# Mutating a nanobody against a bacterial phosphatase domain

The target was a bacterial phosphotyrosine protein phosphatase I domain-containing protein.

Target sequence: MMILFVCQSNVGRSQVAHGFFQSMSKHESMTAGTEVEQIMAEYPAPTRMVKDDPRHRNSIPYMKGQGIDISENLRDQLTQEMVVEVDRVIVMADRETWPDYLRSADNVTAWDMTDPVGRDAEFAGQIFDEIKSRVEKLVAEIG

Starting nanobody, numbered sequentially along the chain: DVQLQASGGGSVQAGGSLRLSCVASQNLPDFRIFGWYRQVPGSQRERVALIISERRFYAGSVEGRFTISRDNAKNSIYLQMNNLKPEDSAVYYCRARRKDAYWGQGTQVTVSS

All structures and changes in binding described here were computed, not measured.

## Round 1: L50A+I52Y+F57Y+R97K

Combining L50A+I52Y+F57Y in the nanobody's CDR2 loop with R97K in CDR3 reduced predicted binding. Neither this variant nor the starting design could be placed reliably on the target, so contacts offered no explanation.

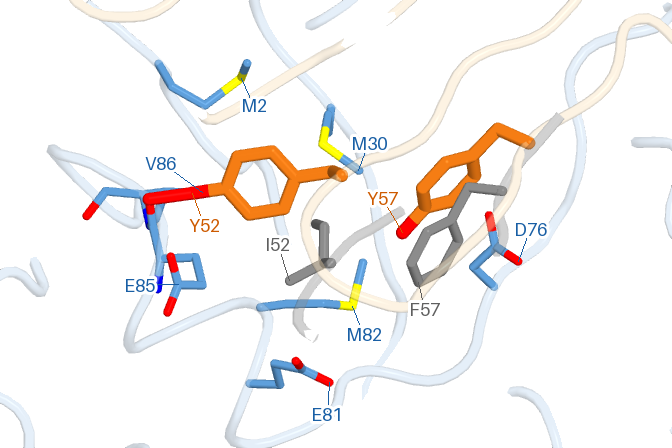
I52Y and F57Y near target M30, D76, M82 and E85, with old side chains in gray, new ones in orange and target residues in blue. Dashes in these pictures mark polar contacts in a single prediction; the text follows the consensus of the predictions, so the two can differ.

## Round 2: R32Y+S53K

R32Y+S53K ranked worse than the start. The pair removed a positive charge from CDR1 and added one to CDR2, and the binding geometry remained uncertain.

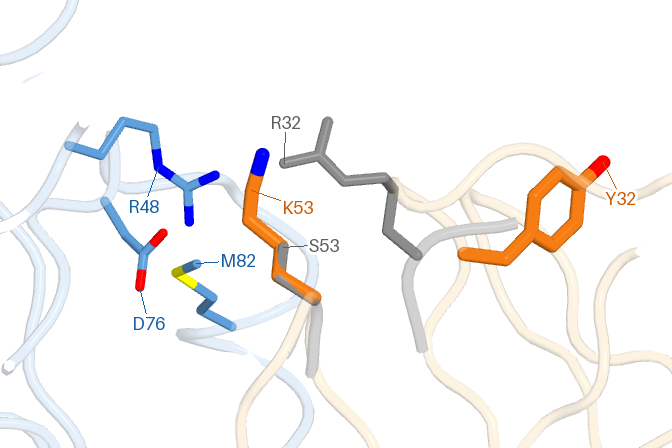
S53K and R32Y with target R48, D76 and M82, the old binder overlaid on the new pose.

## Round 3: I52T+Y58K

The modelled interaction got weaker with I52T+Y58K. Making these CDR2 side chains more polar produced no dependable placement, and the starting design remained the running best.

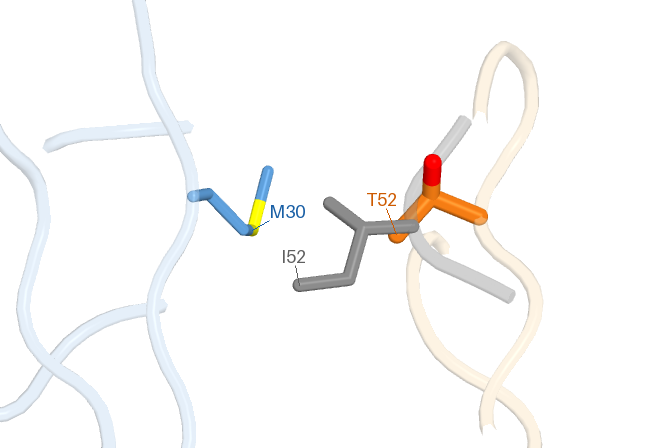
I52T beside target M30, the old binder overlaid on the new pose.

## Round 4: S53G+R55T

S53G+R55T, both in CDR2, greatly improved predicted binding and became the running best. The nanobody now had a well-defined position, in which its T55 hydrogen-bonded to E81 on a target helix and its G53 grazed the same glutamate.

Glycine allows backbone shapes that serine disfavors, and threonine is much shorter than arginine, so the loop may have fitted more easily against the helix. Neither mutation was tested alone.

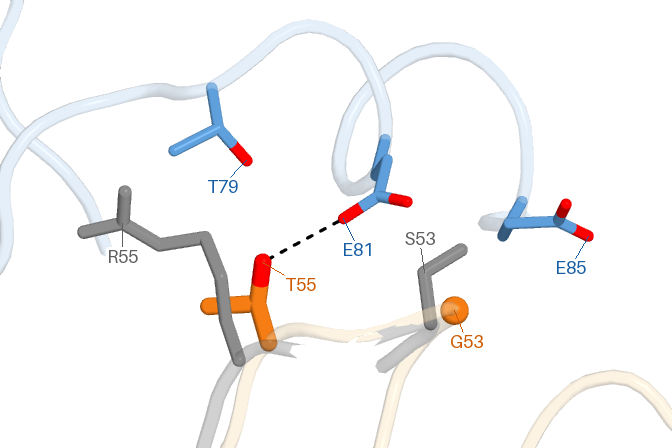
R55T and S53G with target T79, E81 and E85.

## Round 5: T55S+F57Y

Against the new running best, the CDR2 pair T55S+F57Y ranked worse. The hydrogen bond from position 55 moved from target E81 to D76. F57 had rested against target M30, D76 and M82, whereas tyrosine kept only M30 and added a hydrogen bond to the backbone of target T31. That polar bond may have been poor compensation for the lost packing.

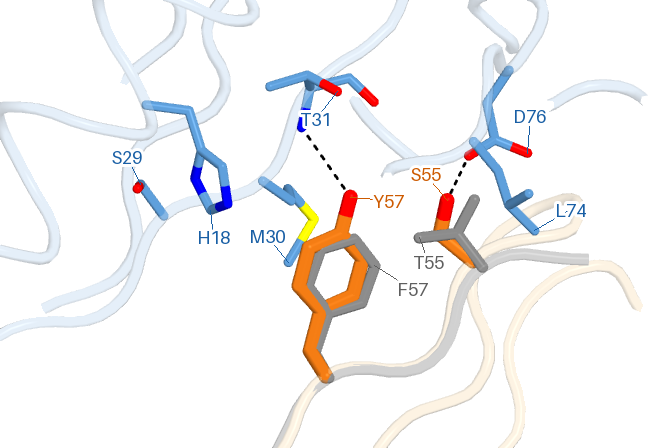
F57Y and T55S with target M30, T31 and D76, the old binder overlaid on the new pose.

## Round 6: P29S+T55L+R98S+A101P

Predicted binding was reduced by P29S+T55L+R98S+A101P. Nanobody positions 29 in CDR1 and 98 and 101 in CDR3 had no lasting target contact before or after. Leucine at 55 lay against target E81 and M82 but lacked the hydroxyl that had bonded to E81. Elsewhere, nanobody R32 switched its salt bridge from target E85 to D87, and nanobody I33 lost contact with E85. Any of these shifts could have contributed.

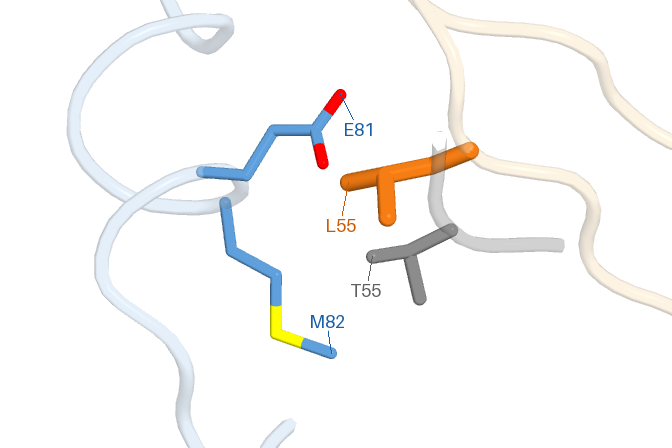
T55L beside target E81 and M82.

## Round 7: T55L+A101D

T55L+A101D ranked far worse, and the variant could no longer be placed with confidence. Leucine again removed the hydroxyl that bonded to target E81. A101 had made no persistent contact, though adding a negative charge to CDR3 may have been unfavorable near such an acidic target surface.

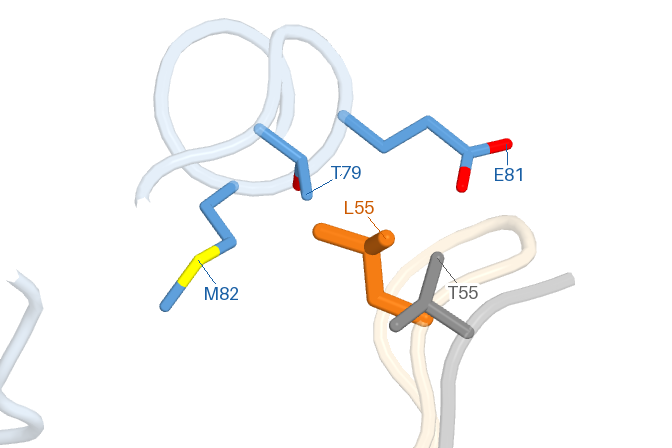
T55L with target T79, E81 and M82, the variant overlaid on the earlier pose.

## Round 8: L50G+G53N+F57W+R95P

With L50G+G53N+F57W in CDR2 and R95P in CDR3, the modelled interaction got much weaker. L50 and F57 had both covered target M30, G53 had skimmed target E81, and R95 had formed a salt bridge with target E28. Glycine removed a hydrophobic side chain, asparagine and tryptophan added bulk, and proline erased a charge. Without a reliable structure for the variant, their effects could not be separated.

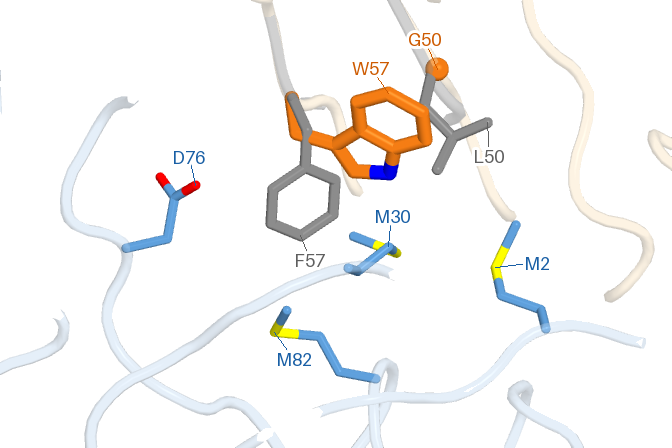
F57W and L50G with target M2, M30, D76 and M82, the variant overlaid on the earlier pose.

## Round 9: I33L+G53A+Y58F+R97I

Predicted binding fell sharply with I33L+G53A+Y58F+R97I, and the placement became uncertain. In the running best, I33 in CDR1 sat against target M2 and E85, while G53 and Y58 only brushed the target. R97 in CDR3 paired with target D87, a salt bridge that isoleucine cannot make. That loss was a plausible cause, though not an isolated one.

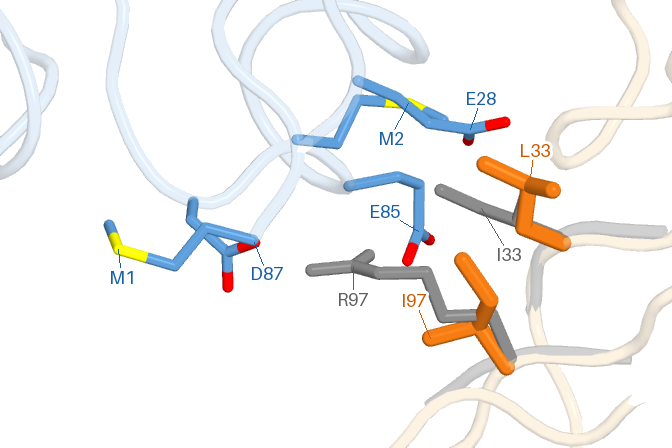
R97I and I33L with target M2, E85 and D87, the variant overlaid on the earlier pose.

## Round 10: R32K+I33L+F57M+R98N

R32K+I33L+F57M+R98N strengthened the modelled interaction, and all four mutations were carried forward. In CDR2, M57 kept phenylalanine's contacts with target M30, D76 and M82, and its flexible chain may have suited that methionine-rich patch. In CDR1, K32 still leaned on target E85 but without a salt bridge, and L33 retained only target M2. N98, like the arginine before it, made no stable contact.

Nanobody I52 gained packing against target M82, and R97 gained a hydrogen bond to the backbone of target E85. Nanobody E54 and T55 lost their hydrogen bonds to target E81. The improvement could be credited only to the whole set.

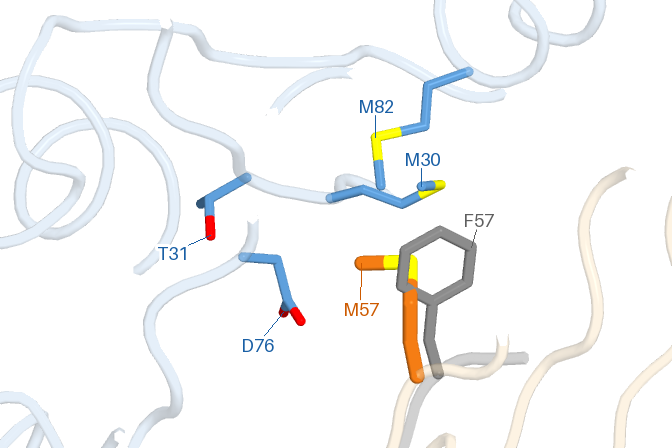
F57M among target M30, T31, D76 and M82.

## Round 11: L33F+I52D+Y58W+R95Q

The variant carrying L33F+I52D+Y58W+R95Q ranked far worse and had no trustworthy placement. I52 had nestled against target E81, M82 and E85, where aspartate would probably be repelled by the glutamates. Glutamine at 95 gave up the charge that paired with target E28. The larger rings at 33 and 58, previously beside target M2 and L74, may have added strain.

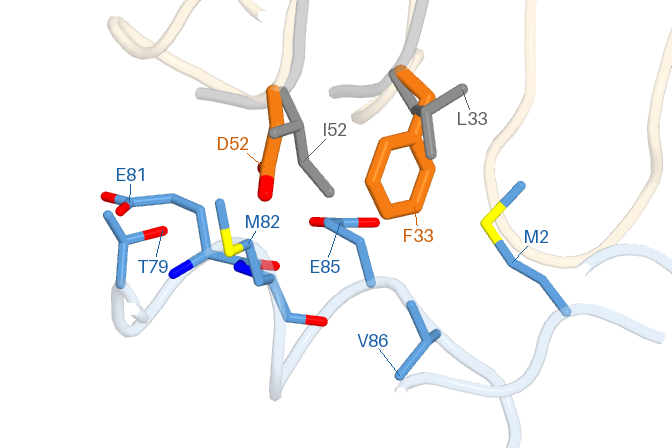
I52D and L33F with target M2, E81, M82 and E85, the variant overlaid on the earlier pose.

## Round 12: K32Q+Y58H

K32Q+Y58H greatly reduced predicted binding. The contacts did not explain why: Q32 still lay against target E85, and H58 grazed target L74 as tyrosine had. Losing a positive charge near E85 was one possibility, since opposite charges attract even without a salt bridge.

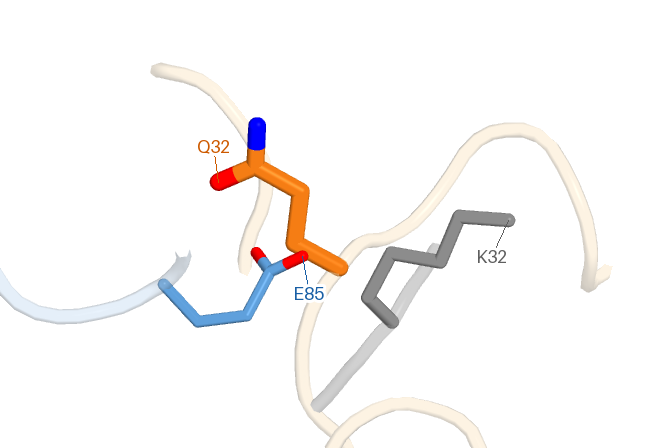
K32Q beside target E85.

## Round 13: I52L+T55S

The conservative CDR2 pair I52L+T55S made the modelled interaction much weaker. Leucine kept contact with target M82 and E85 but lost E81. Where T55 had lightly touched target T79 and M82, serine hydrogen-bonded to E81, and nanobody E54 regained a backbone hydrogen bond there too. Both mutations removed a branch next to the backbone, so side-chain shape may have mattered more than the added bonds.

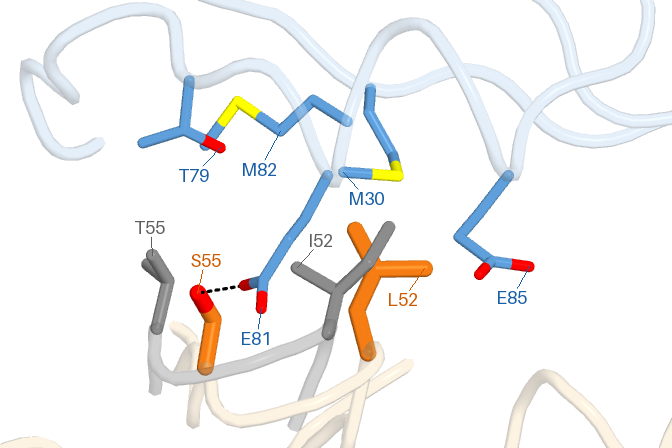
I52L and T55S with target T79, E81, M82 and E85.

## Round 14: K32Y+T55L

K32Y+T55L ranked far below the running best, with no dependable binding geometry. Tyrosine removed the positive charge beside target E85, and leucine put a larger, nonpolar group where threonine had skimmed target T79 and M82. Either could have been responsible.

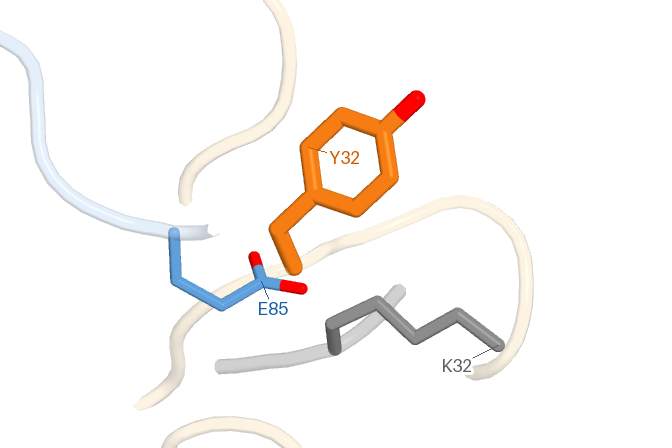
K32Y beside target E85.

## Round 15: L50Y+R95K

Predicted binding was much reduced with L50Y+R95K, although the contacts gave little sign of it. Y50 still met target M30, K95 kept the salt bridge to target E28, and nanobody E54 gained a backbone hydrogen bond to target E81. Perhaps tyrosine was too bulky, or lysine was a poor substitute for arginine's broad, flat charged group.

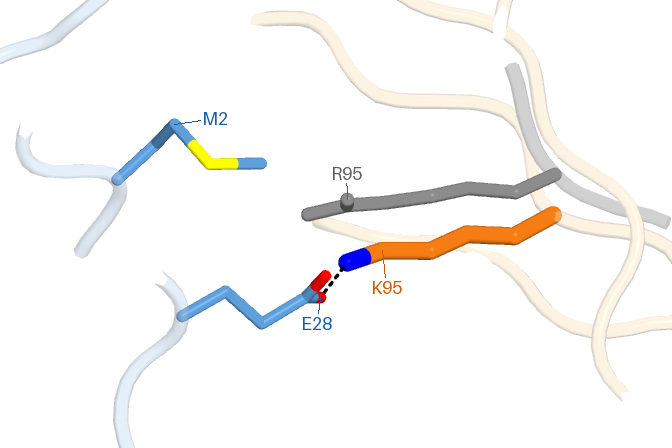
R95K with target M2 and E28.

## Round 16: K32R+I52D+M57Y+R97V

The modelled interaction weakened greatly with K32R+I52D+M57Y+R97V, and the nanobody's position became unclear. Arginine preserved the charge at 32, but aspartate at 52 again brought an acid to a site facing target E81 and E85. Tyrosine replaced the flexible methionine beside target M30 and M82, and valine could not reproduce R97's salt bridge to target D87. Poorer charge matching probably contributed.

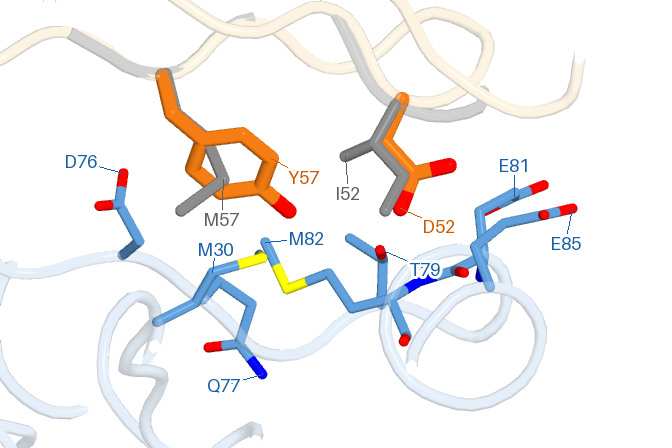
M57Y and I52D with target M30, D76, E81, M82 and E85, the variant overlaid on the earlier pose.

## Round 17: I52L+A59L

I52L+A59L, both in CDR2, ranked worse. L52 exchanged target E81 for M30 while keeping M82 and E85, and L59 only brushed target L74, as alanine had. Nanobody E54 and T55 gained hydrogen bonds to target E81, but L50 came away from target M30 and R97 lost its bond to the backbone of target E85. As in round 13, extra bonds to E81 apparently did not offset altered packing.

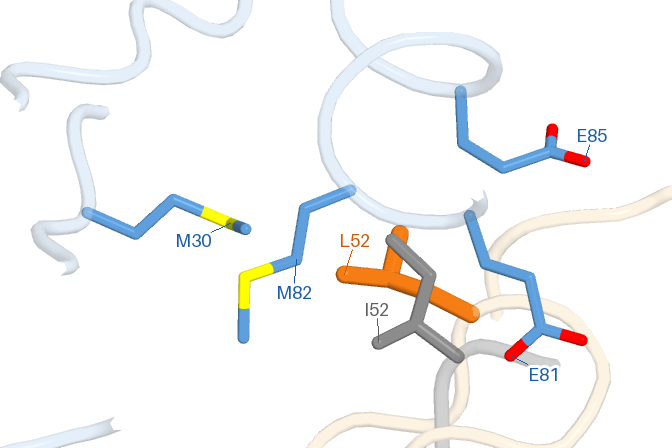
I52L among target M30, E81, M82 and E85.

## Round 18: P29S+R56I

P29S+R56I improved predicted binding and became the running best. Neither nanobody position, 29 in CDR1 or 56 in CDR2, held a lasting target contact before or after, but the neighboring T55 gained a hydrogen bond to target T79. The benefit was probably indirect, perhaps through loop shape, and could not be assigned to either mutation.

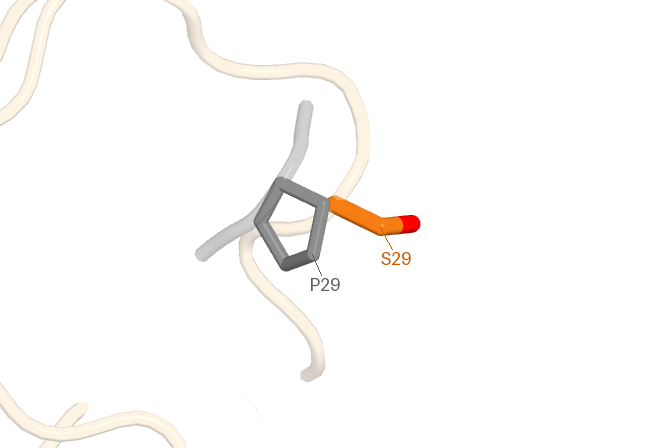
P29S on the nanobody, with no target residue close enough to be drawn.

## The final design

The best design overall came from round 18. It carried P29S+R32K+I33L+S53G+R55T+R56I+F57M+R98N, ranked far better than the start and had a confidently predicted interface.

Final sequence: DVQLQASGGGSVQAGGSLRLSCVASQNLSDFKLFGWYRQVPGSQRERVALIIGETIMYAGSVEGRFTISRDNAKNSIYLQMNNLKPEDSAVYYCRARNKDAYWGQGTQVTVSS

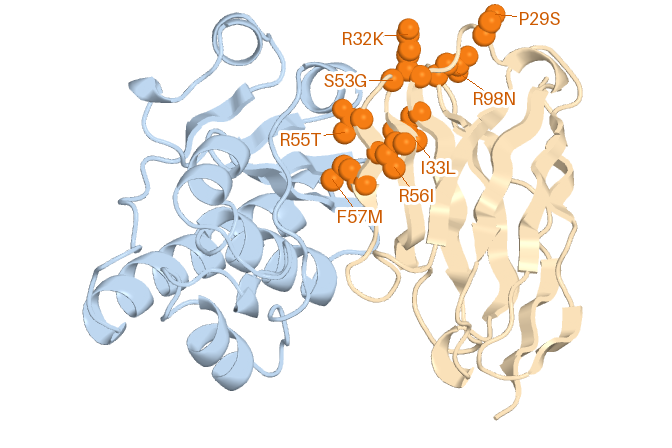
The final complex, with the target in pale blue, the nanobody in pale orange and side chains that differ from the start as orange spheres.

## What this target wants from a binder

The predictions favored a hydrophobic center in CDR2. Nanobody L50, I52 and M57 gathered around target M30, with I52 and M57 also reaching M82, while L33 in CDR1 covered target M2. Medium-sized nonpolar side chains appeared to suit these sites, and every variant that replaced I52 ranked worse, even with leucine. Nearby, the favored combination was glycine at 53 and threonine at 55, the latter hydrogen-bonding to target T79 and E81.

Around that center, the predictions favored positive charges facing the target's acids: R95 with E28, R97 with D87, and K32 beside E85. The unmutated framework also took part, with Y37 and R47 engaging target E28 and E63 resting against target L74.

The changes to avoid, judging by the modelled results, were an acid at 52, loss of positive charge at 32, 95 or 97, leucine or serine at 55, and tyrosine or tryptophan at 57. Each was tried only alongside other mutations, so these are patterns rather than isolated effects. Extra hydrogen bonds to target E81 were not enough to improve predicted binding, which seemed to depend more on keeping both the packing and the charge pairing intact.